Fitting a nanobody to a TetR-like protein

An aspartate near the start of a helix marks this site, taking hydrogen bonds from two neighboring residues in the starting nanobody's CDR3 loop. It belongs to our target, a TetR-like C-terminal domain-containing protein from Actinomycetes. All structures and binding outcomes here are computed, not measured.

Target: MLTAVTTESWQRIGDQVHALRSDPALSASDKLRGALHTLVGVGRDQPHLYQMLFRRRGHRPEELGEGLDRVRRQLCGPADDPAADRVRAGGRFQDEFLAIVTDLVGERNTRHYGALLLTSAHGIADMELSGHLDTDKLRTTADELIDTLVRMVADAGKTT

Starting nanobody: EVQLVESGGGLVQPGGSLRLSCAASGFPFNVFRMSWVRQAPGKGLEWVATIGLKNDNADYVDSVKGRFTISRDNAKKSLYLQMNSLRAEDTAVYYCARVAWETGEPDYRGQGTLVTVSS

Folding the sequences together gives this model.
């Protein structure tokens, strides 16, 4: 039951990112922006589902990228296992997301920037959900951080 | 494919009210800013209102402030425009539009719905 709910949620997130990637009116930057909003929006719109999908409490942010790699390695489990179905759905999302990143930074740099973006999206979602972005010291929003990340990655991809 | 279908237009008297709807499909509606734009007879397109990803971030052209309310329902993939205190100057075809983030301009819009404000 919990595995089936998370499998469907990963499939929906993957389908949304695929729709963005396939949209001919969107620039590569806007595809990435939409994909990041999709991830962060789960925490905003469905905080309980977000907690079920991202169970990495107490881990440092840089370890989240390794945690995602660990989950991805587990996605190669047996095909008839319901947990393997959830893992494969998460892997399909990652493939769609990384394809968008490749269009911005090239295949050689995809894994590095992909990991940076996924860990940043998790941090943004967690900080937004906990109310830590709109404080006296930070005075920012998830939308502003996503915009900055996209600009930084797009600018990095323009080096020749 | 992206589709935006407006409805709710019609004939209404000055001072009256009308609610426009826009059904969206073919894209992740909840991660795009959305706008209403309008075109009066013989005129160019005029921006009316834009809403962020939730109902708490809306902006309006000055001529409709206080009279029009833009809203969205992400679960129903729908955009709305509540128009109150309508004036003859509000007569136009109203279009639902998706806003590209980089340009801030519409990249898709529907076929429109006609609003006529007349006695």
């Amino acid at each position: 039951m919990l595995t089936a709910v998370t499998t469907e949620s990963w499939q929906r997130i993957g389908d949304q990112v695929h729709a963005l990637r396939s949209d001919p009116a969107l620039s590569a930057s806007d595809k990435l922006r939409g994909a990041l909003h999709t991830l962060v929006g789960v925490g905003r719109d469905q905080p309980h589902l977000y907690q079920m999908l991202f169970r990495r409490r107490g881990h440092r942010p840089e370890e989240l990228g390794e945690g995602l790699d660990r989950v991805r390695r587990q996605l190669c489990g047996p095909a008839d296992d319901p947990a393997a179905d959830r893992v494969r759905a998460g892997g399909r999302f990652q493939d769609e997301f990384l394809a968008i990143v490749t269009d911005l930074v090239g295949e050689r740099n995809t894994r590095h920037y992909g990991a940076l973006l996924l860990t940043s999206a998790h941090g943004i979602a967690d900080m937004e959900l906990s109310g830590h972005l709109d404080t006296d010291k930070l005075r920012t929003t998830a939308d502003e951080l996503i915009d900055t990340l996209v600009r930084m990655v797009a600018d990095a991809g323009k080096t020749t | 494919e992206v589709q935006l279908v407006e409805s709710g237009g019609g004939l209404v008297q000055p001072g009256g009210s009308l609610r426009l709807s826009c059904a969206a499909s073919g894209f992740p509606f909840n991660v795009f800013r959305m706008s209403w734009v309008r075109q009066a007879p013989g005129k160019g397109l005029e921006w009316v209102a834009t809403i962020g990803l939730k109902n708490d971030n809306a902006d309006y052209v000055d001529s409709v402030k206080g009279r029009f309310t833009i809203s969205r329902d992400n679960a129903k993939k729908s955009l709305y425009l509540q128009m109150n205190s309508l004036r003859a100057e509000d007569t136009a075809v109203y279009y639902c539009a998706r806003v590209a983030w980089e340009t801030g301009e519409p990249d898709y819009r529907g076929q429109g719905t006609l609003v006529t404000v007349s006695s």

Numbering runs sequentially along each chain, and residues are the nanobody's unless marked as the target's. Each step begins from the best design so far, and only improvements carry forward.

1. Problem: Phe32 rests on target Leu20 and Leu26, Arg98 forms a salt bridge with target Asp23, and Trp101 lies against target Asp30 and Arg33. What should we expect from Phe32 to Trp, Arg98 to Leu and Trp101 to Phe? Solution: Binding is expected to diminish. No reliable pose emerges, but leucine cannot form the salt bridge, a plausible cost.

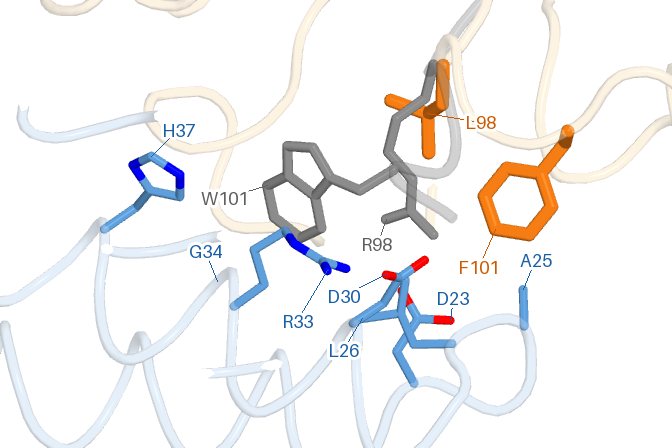
Trp101 to Phe and Arg98 to Leu on the earlier pose, with old side chains gray, new ones orange and target residues, including Asp23 and Asp30, blue. Here and below, any dashes link polar atoms that lie close in one sampled model; a bond that most other predictions lack is treated as absent in the text.

2. Problem: Phe32 to Val and Lys54 to Glu alter residues touching the target's leucine pair and its Arg44, respectively. Does this variant retain less affinity? Solution: Yes, it is predicted to retain less. Its placement is uncertain. Glutamate should complement arginine, but valine may be too short for the leucines.

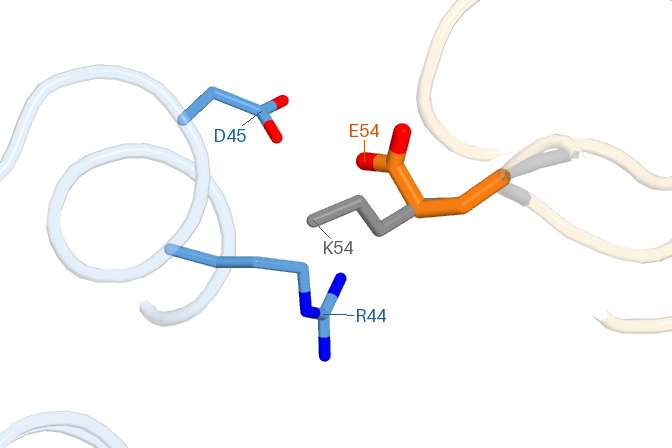
Lys54 to Glu on the earlier pose, near target Arg44 and Asp45.

3. Problem: Consider Lys54 to Glu, beside target Arg44, with Trp101 to Asp, against target Asp30 and Arg33. Do they raise, lower or preserve binding? Solution: They lower predicted binding. The new contacts are unresolved, though aspartate gives up a broad ring and may repel target Asp30.

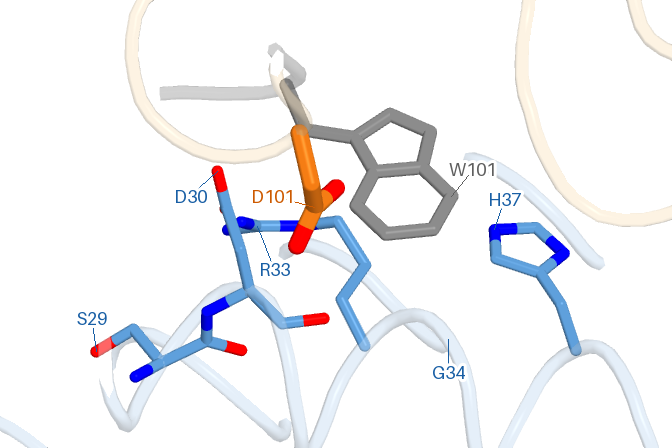
Trp101 to Asp on the earlier pose, near target Asp30 and Arg33.

4. Problem: Asn30 grazes target Gln16 and Asp45, while Val31 and Leu53 meet target His37. Are Asn30 to Trp, Val31 to Ala and Leu53 to Ile beneficial? Solution: No, they are modelled as detrimental. With no dependable pose, poorer packing around the histidine is only a guess.

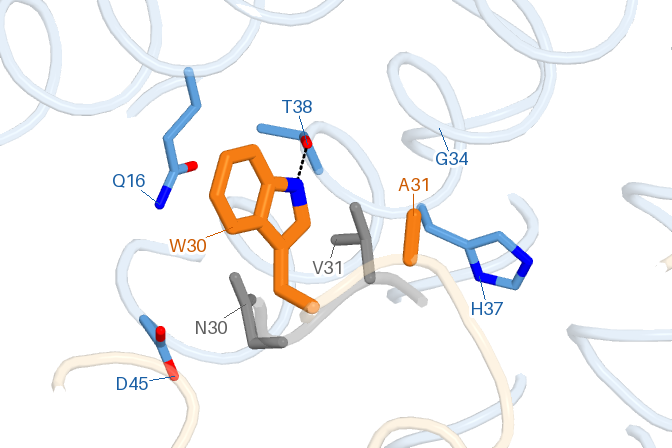
Asn30 to Trp and Val31 to Ala, near target Gln16 and His37.

5. Problem: Val31 contacts target His37 and Thr38, and Tyr108 contacts target Ala25. How would Val31 to Ile and Tyr108 to Phe change engagement? Solution: They weaken predicted engagement. No trustworthy contacts are available to explain why such conservative replacements hurt.

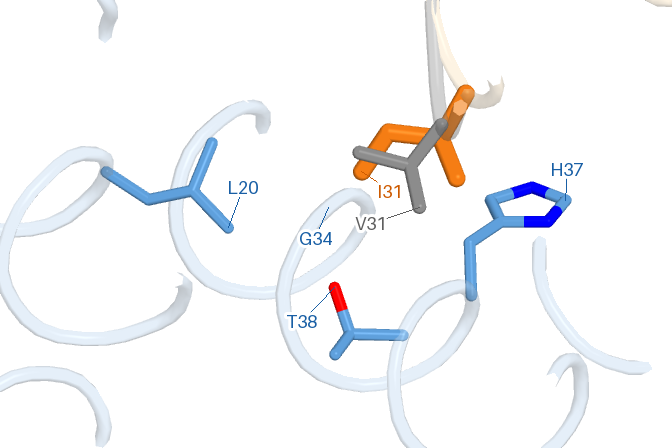
Val31 to Ile, near target His37 and Thr38.

6. Problem: What is the expected effect of Val31 to Gln and Phe32 to Val, where the old residues cover target His37, Thr38, Leu20 and Leu26? Solution: They are expected to diminish binding. The pose is unsettled, but both replacements plausibly reduce hydrophobic contact.

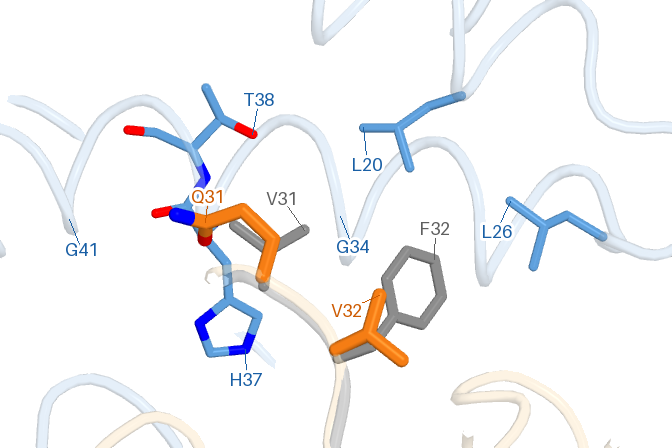
Val31 to Gln and Phe32 to Val on the earlier pose, near target Leu20, Leu26 and His37.

7. Problem: Val31 meets target His37, Arg98 pairs with target Asp23, and Ala100 skims target Asp30. Do Val31 to Gln, Arg98 to Val and Ala100 to Arg leave less affinity? Solution: Yes, computed affinity falls. The variant cannot be placed reliably, and the new arginine apparently fails to offset what is removed.

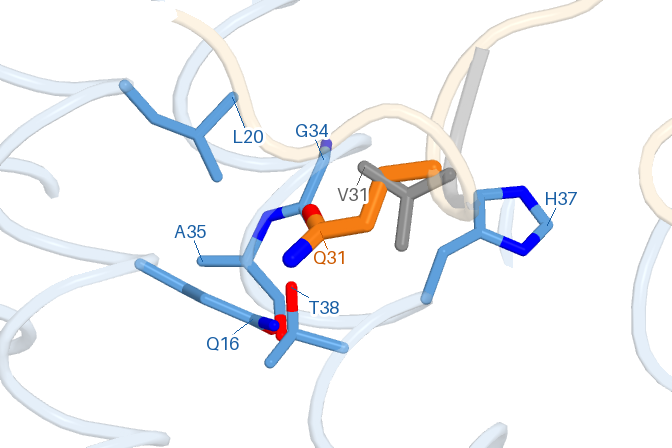
Val31 to Gln on the earlier pose, near target His37 and Thr38.

8. Problem: Consider Trp101 to Tyr, against target Asp30 and Arg33, plus the nanobody's own Arg33 to Lys and Pro106 to Ile, both without steady contacts. Does binding rise, fall or hold? Solution: It is predicted to fall, so the starting design still leads. No clear pose results, though tyrosine may cover too little surface.

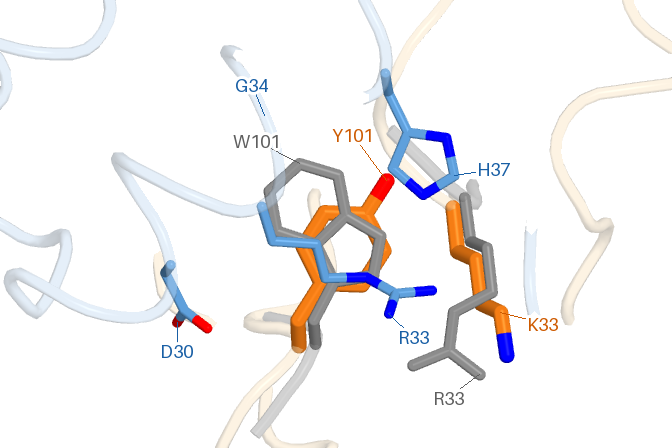
Trp101 to Tyr and nanobody Arg33 to Lys, with target Asp30 and Arg33.

9. Problem: Ala100 only brushes target Asp30, and Pro106 has no lasting contact. Can Ala100 to Leu with Pro106 to Val be regarded as beneficial? Solution: Yes, the pair is predicted to help and carries forward. Leu100 lightly touches target Ala25, Leu26 and Asp30, Val106 finds no partner, and Tyr108 leaves target Ala25. Leucine's nonpolar reach may suit this target loop, but such faint contacts explain little.

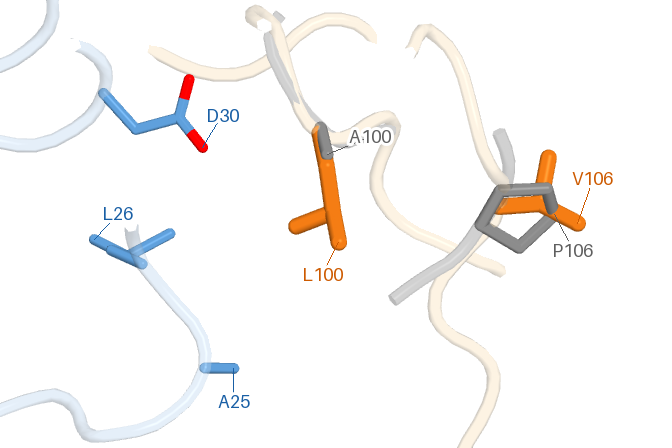
Ala100 to Leu and Pro106 to Val, with target Ala25, Leu26 and Asp30.

10. Problem: Phe32 covers the target leucines, Lys54 sits near like-charged target Arg44, and Trp101 now rests on target Asp30, Arg33 and Gly34. How would Phe32 to Thr, Lys54 to His and Trp101 to Tyr change engagement? Solution: Modelled engagement weakens. His54 hydrogen-bonds to target Arg44, and Pro28 gains contact with target Ala19. Tyr101 makes a backbone hydrogen bond to target Asp30 but packs only against target Arg33, while Thr32 loses both leucines. The lost packing probably outweighs the gains.

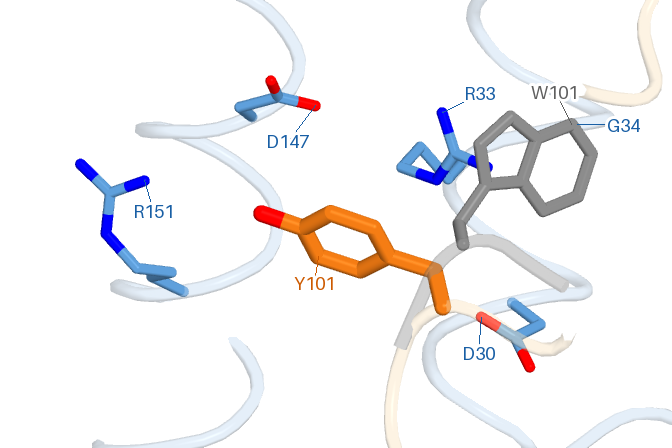
Trp101 to Tyr, near target Asp30, Arg33 and Gly34.

11. Problem: Lys54 still neighbors target Arg44, while Ala58 and Glu105 lack steady contacts. What should Lys54 to Arg, Ala58 to Pro and Glu105 to Ser do? Solution: They are expected to enhance binding, and all are kept. Arg54 lies against target Arg44 despite their like charges and forms a salt bridge with target Asp143. That bridge is a likely contributor, though the three replacements are not tested separately.

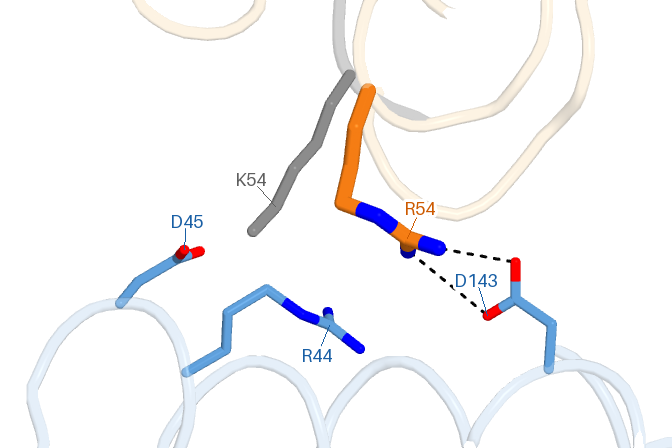
Lys54 to Arg, near target Arg44, Asp45 and Asp143.

12. Problem: Gly26 grazes target Ala19, and Asn57 has no stable partner. Does the variant with Gly26 to Ser and Asn57 to Asp retain less affinity than the best design so far? Solution: No, it is predicted to hold more, and both replacements stay. Neither new residue steadily touches the target, so the contacts leave this gain unexplained.

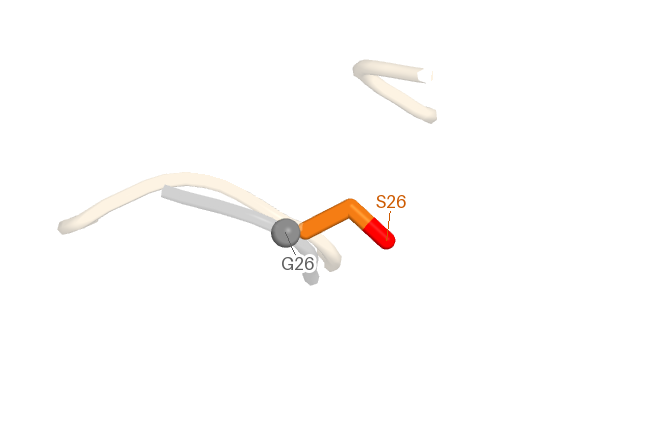
Gly26 to Ser, with no target residue close enough to draw.

13. Problem: Asn30 now hydrogen-bonds to target Gln16, and Arg98 still pairs with target Asp23. Trp101 nestles among target Ser29, Arg33, Asp147, Val150 and Arg151, hydrogen-bonding to that aspartate. Do Asn30 to Phe, Arg98 to Trp and Trp101 to Met raise, lower or preserve binding? Solution: They lower predicted binding sharply. No convincing pose remains, perhaps because polar links and a well-fitted ring disappear together.

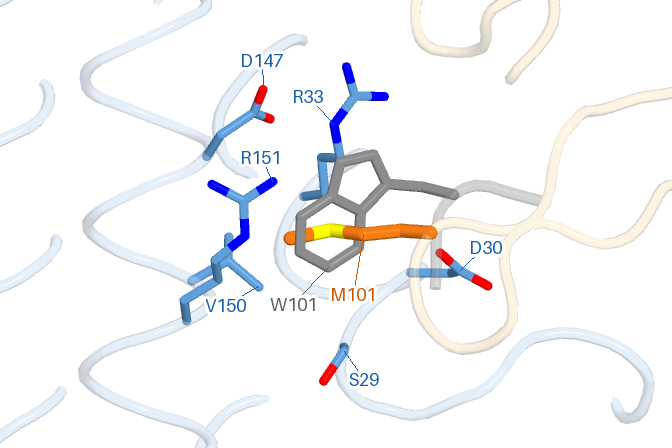
Trp101 to Met, near target Arg33, Asp147 and Val150.

14. Problem: Pro28 rests on target Gln16, Ala19 and Leu20, Phe32 covers the target leucines, and Arg54 pairs with target Asp143. Are Pro28 to Asn, Phe32 to Tyr and Arg54 to Phe beneficial? Solution: No, they are predicted to be highly detrimental. The geometry is uncertain, but added polarity at a hydrophobic patch and a lost salt bridge could both matter.

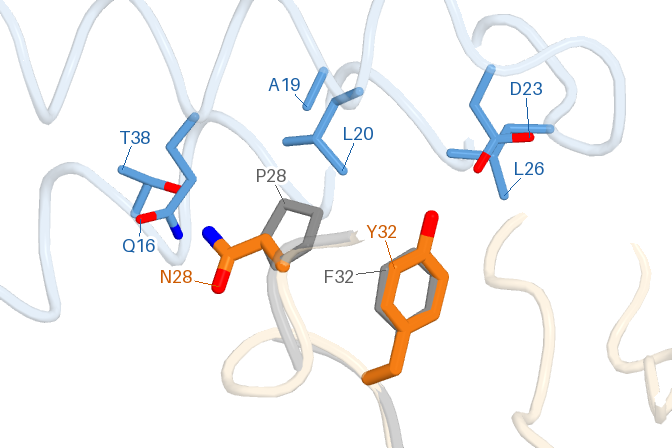
Pro28 to Asn and Phe32 to Tyr on the earlier pose, near target Ala19, Leu20 and Leu26.

15. Problem: Leu100 brushes target Ala25, Leu26 and Asp30, while Trp101 reaches from target Arg33 to target Asp147. How would Leu100 to Ala and Trp101 to Tyr change engagement? Solution: They greatly weaken computed engagement. Ala100 only skims target Asp30, although Asp107 and Tyr108 regain target Ala25. Tyr101 keeps the backbone hydrogen bond to target Asp30 and contact with target Arg33, but loses target Ser29, Asp147, Val150 and Arg151, probably a substantial cost.

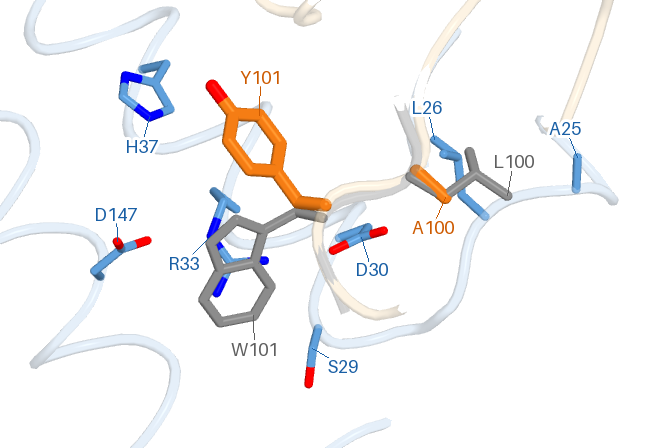
Trp101 to Tyr and Leu100 to Ala, near target Asp30, Arg33 and Asp147.

16. Problem: Arg98 pairs with target Asp23, and Glu102 hydrogen-bonds to target Ser27 and, through the backbone, to like-charged target Asp30. What is the expected effect of Arg98 to Ile and Glu102 to Thr? Solution: Binding is expected to diminish greatly. No firm pose emerges, but the lost salt bridge and shorter reach may outweigh any relief from repulsion.

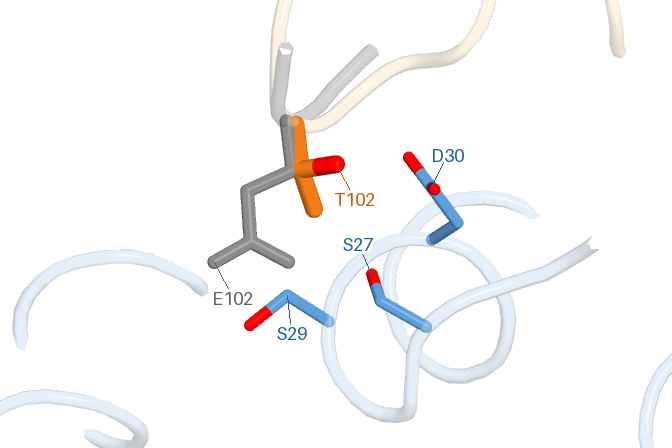
Glu102 to Thr on the earlier pose, near target Ser27, Ser29 and Asp30.

The overall best comes from step 12 and carries Ser26, Arg54, Asp57, Pro58, Leu100, Ser105 and Val106. It is predicted to bind far better than the start, with moderate confidence in its interface.

Final nanobody: EVQLVESGGGLVQPGGSLRLSCAASSFPFNVFRMSWVRQAPGKGLEWVATIGLRNDDPDYVDSVKGRFTISRDNAKKSLYLQMNSLRAEDTAVYYCARVLWETGSVDYRGQGTLVTVSS

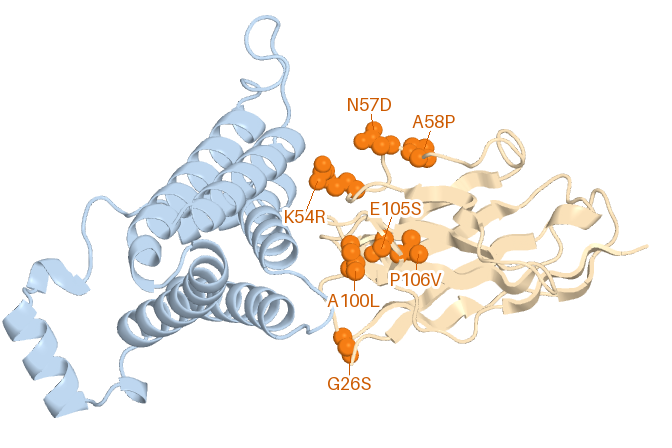
The final complex, with the target pale blue, the nanobody pale orange and changed side chains as orange spheres.

What does this target want? Replacements always come in groups here, so preferences at single positions are inferences. The predictions favor nonpolar CDR1 packing, with Pro28 and Phe32 over target Leu20 and compact Val31 joining CDR2's Leu53 at target His37. They favor arginines at positions 54 and 98, facing target Asp143 and Asp23, and hydrogen bonds from Asn30 and Glu102 to target Gln16 and Ser27. At position 101 they favor tryptophan, broad enough to span target Arg33 and Val150 while hydrogen-bonding to target Asp147.

The predicted gains come from changes outside these main contacts or from extending a side chain while keeping its charge. The predictions argue against removing the positive charge at position 54 or 98, and against exchanging Phe32 or Trp101, even for another aromatic.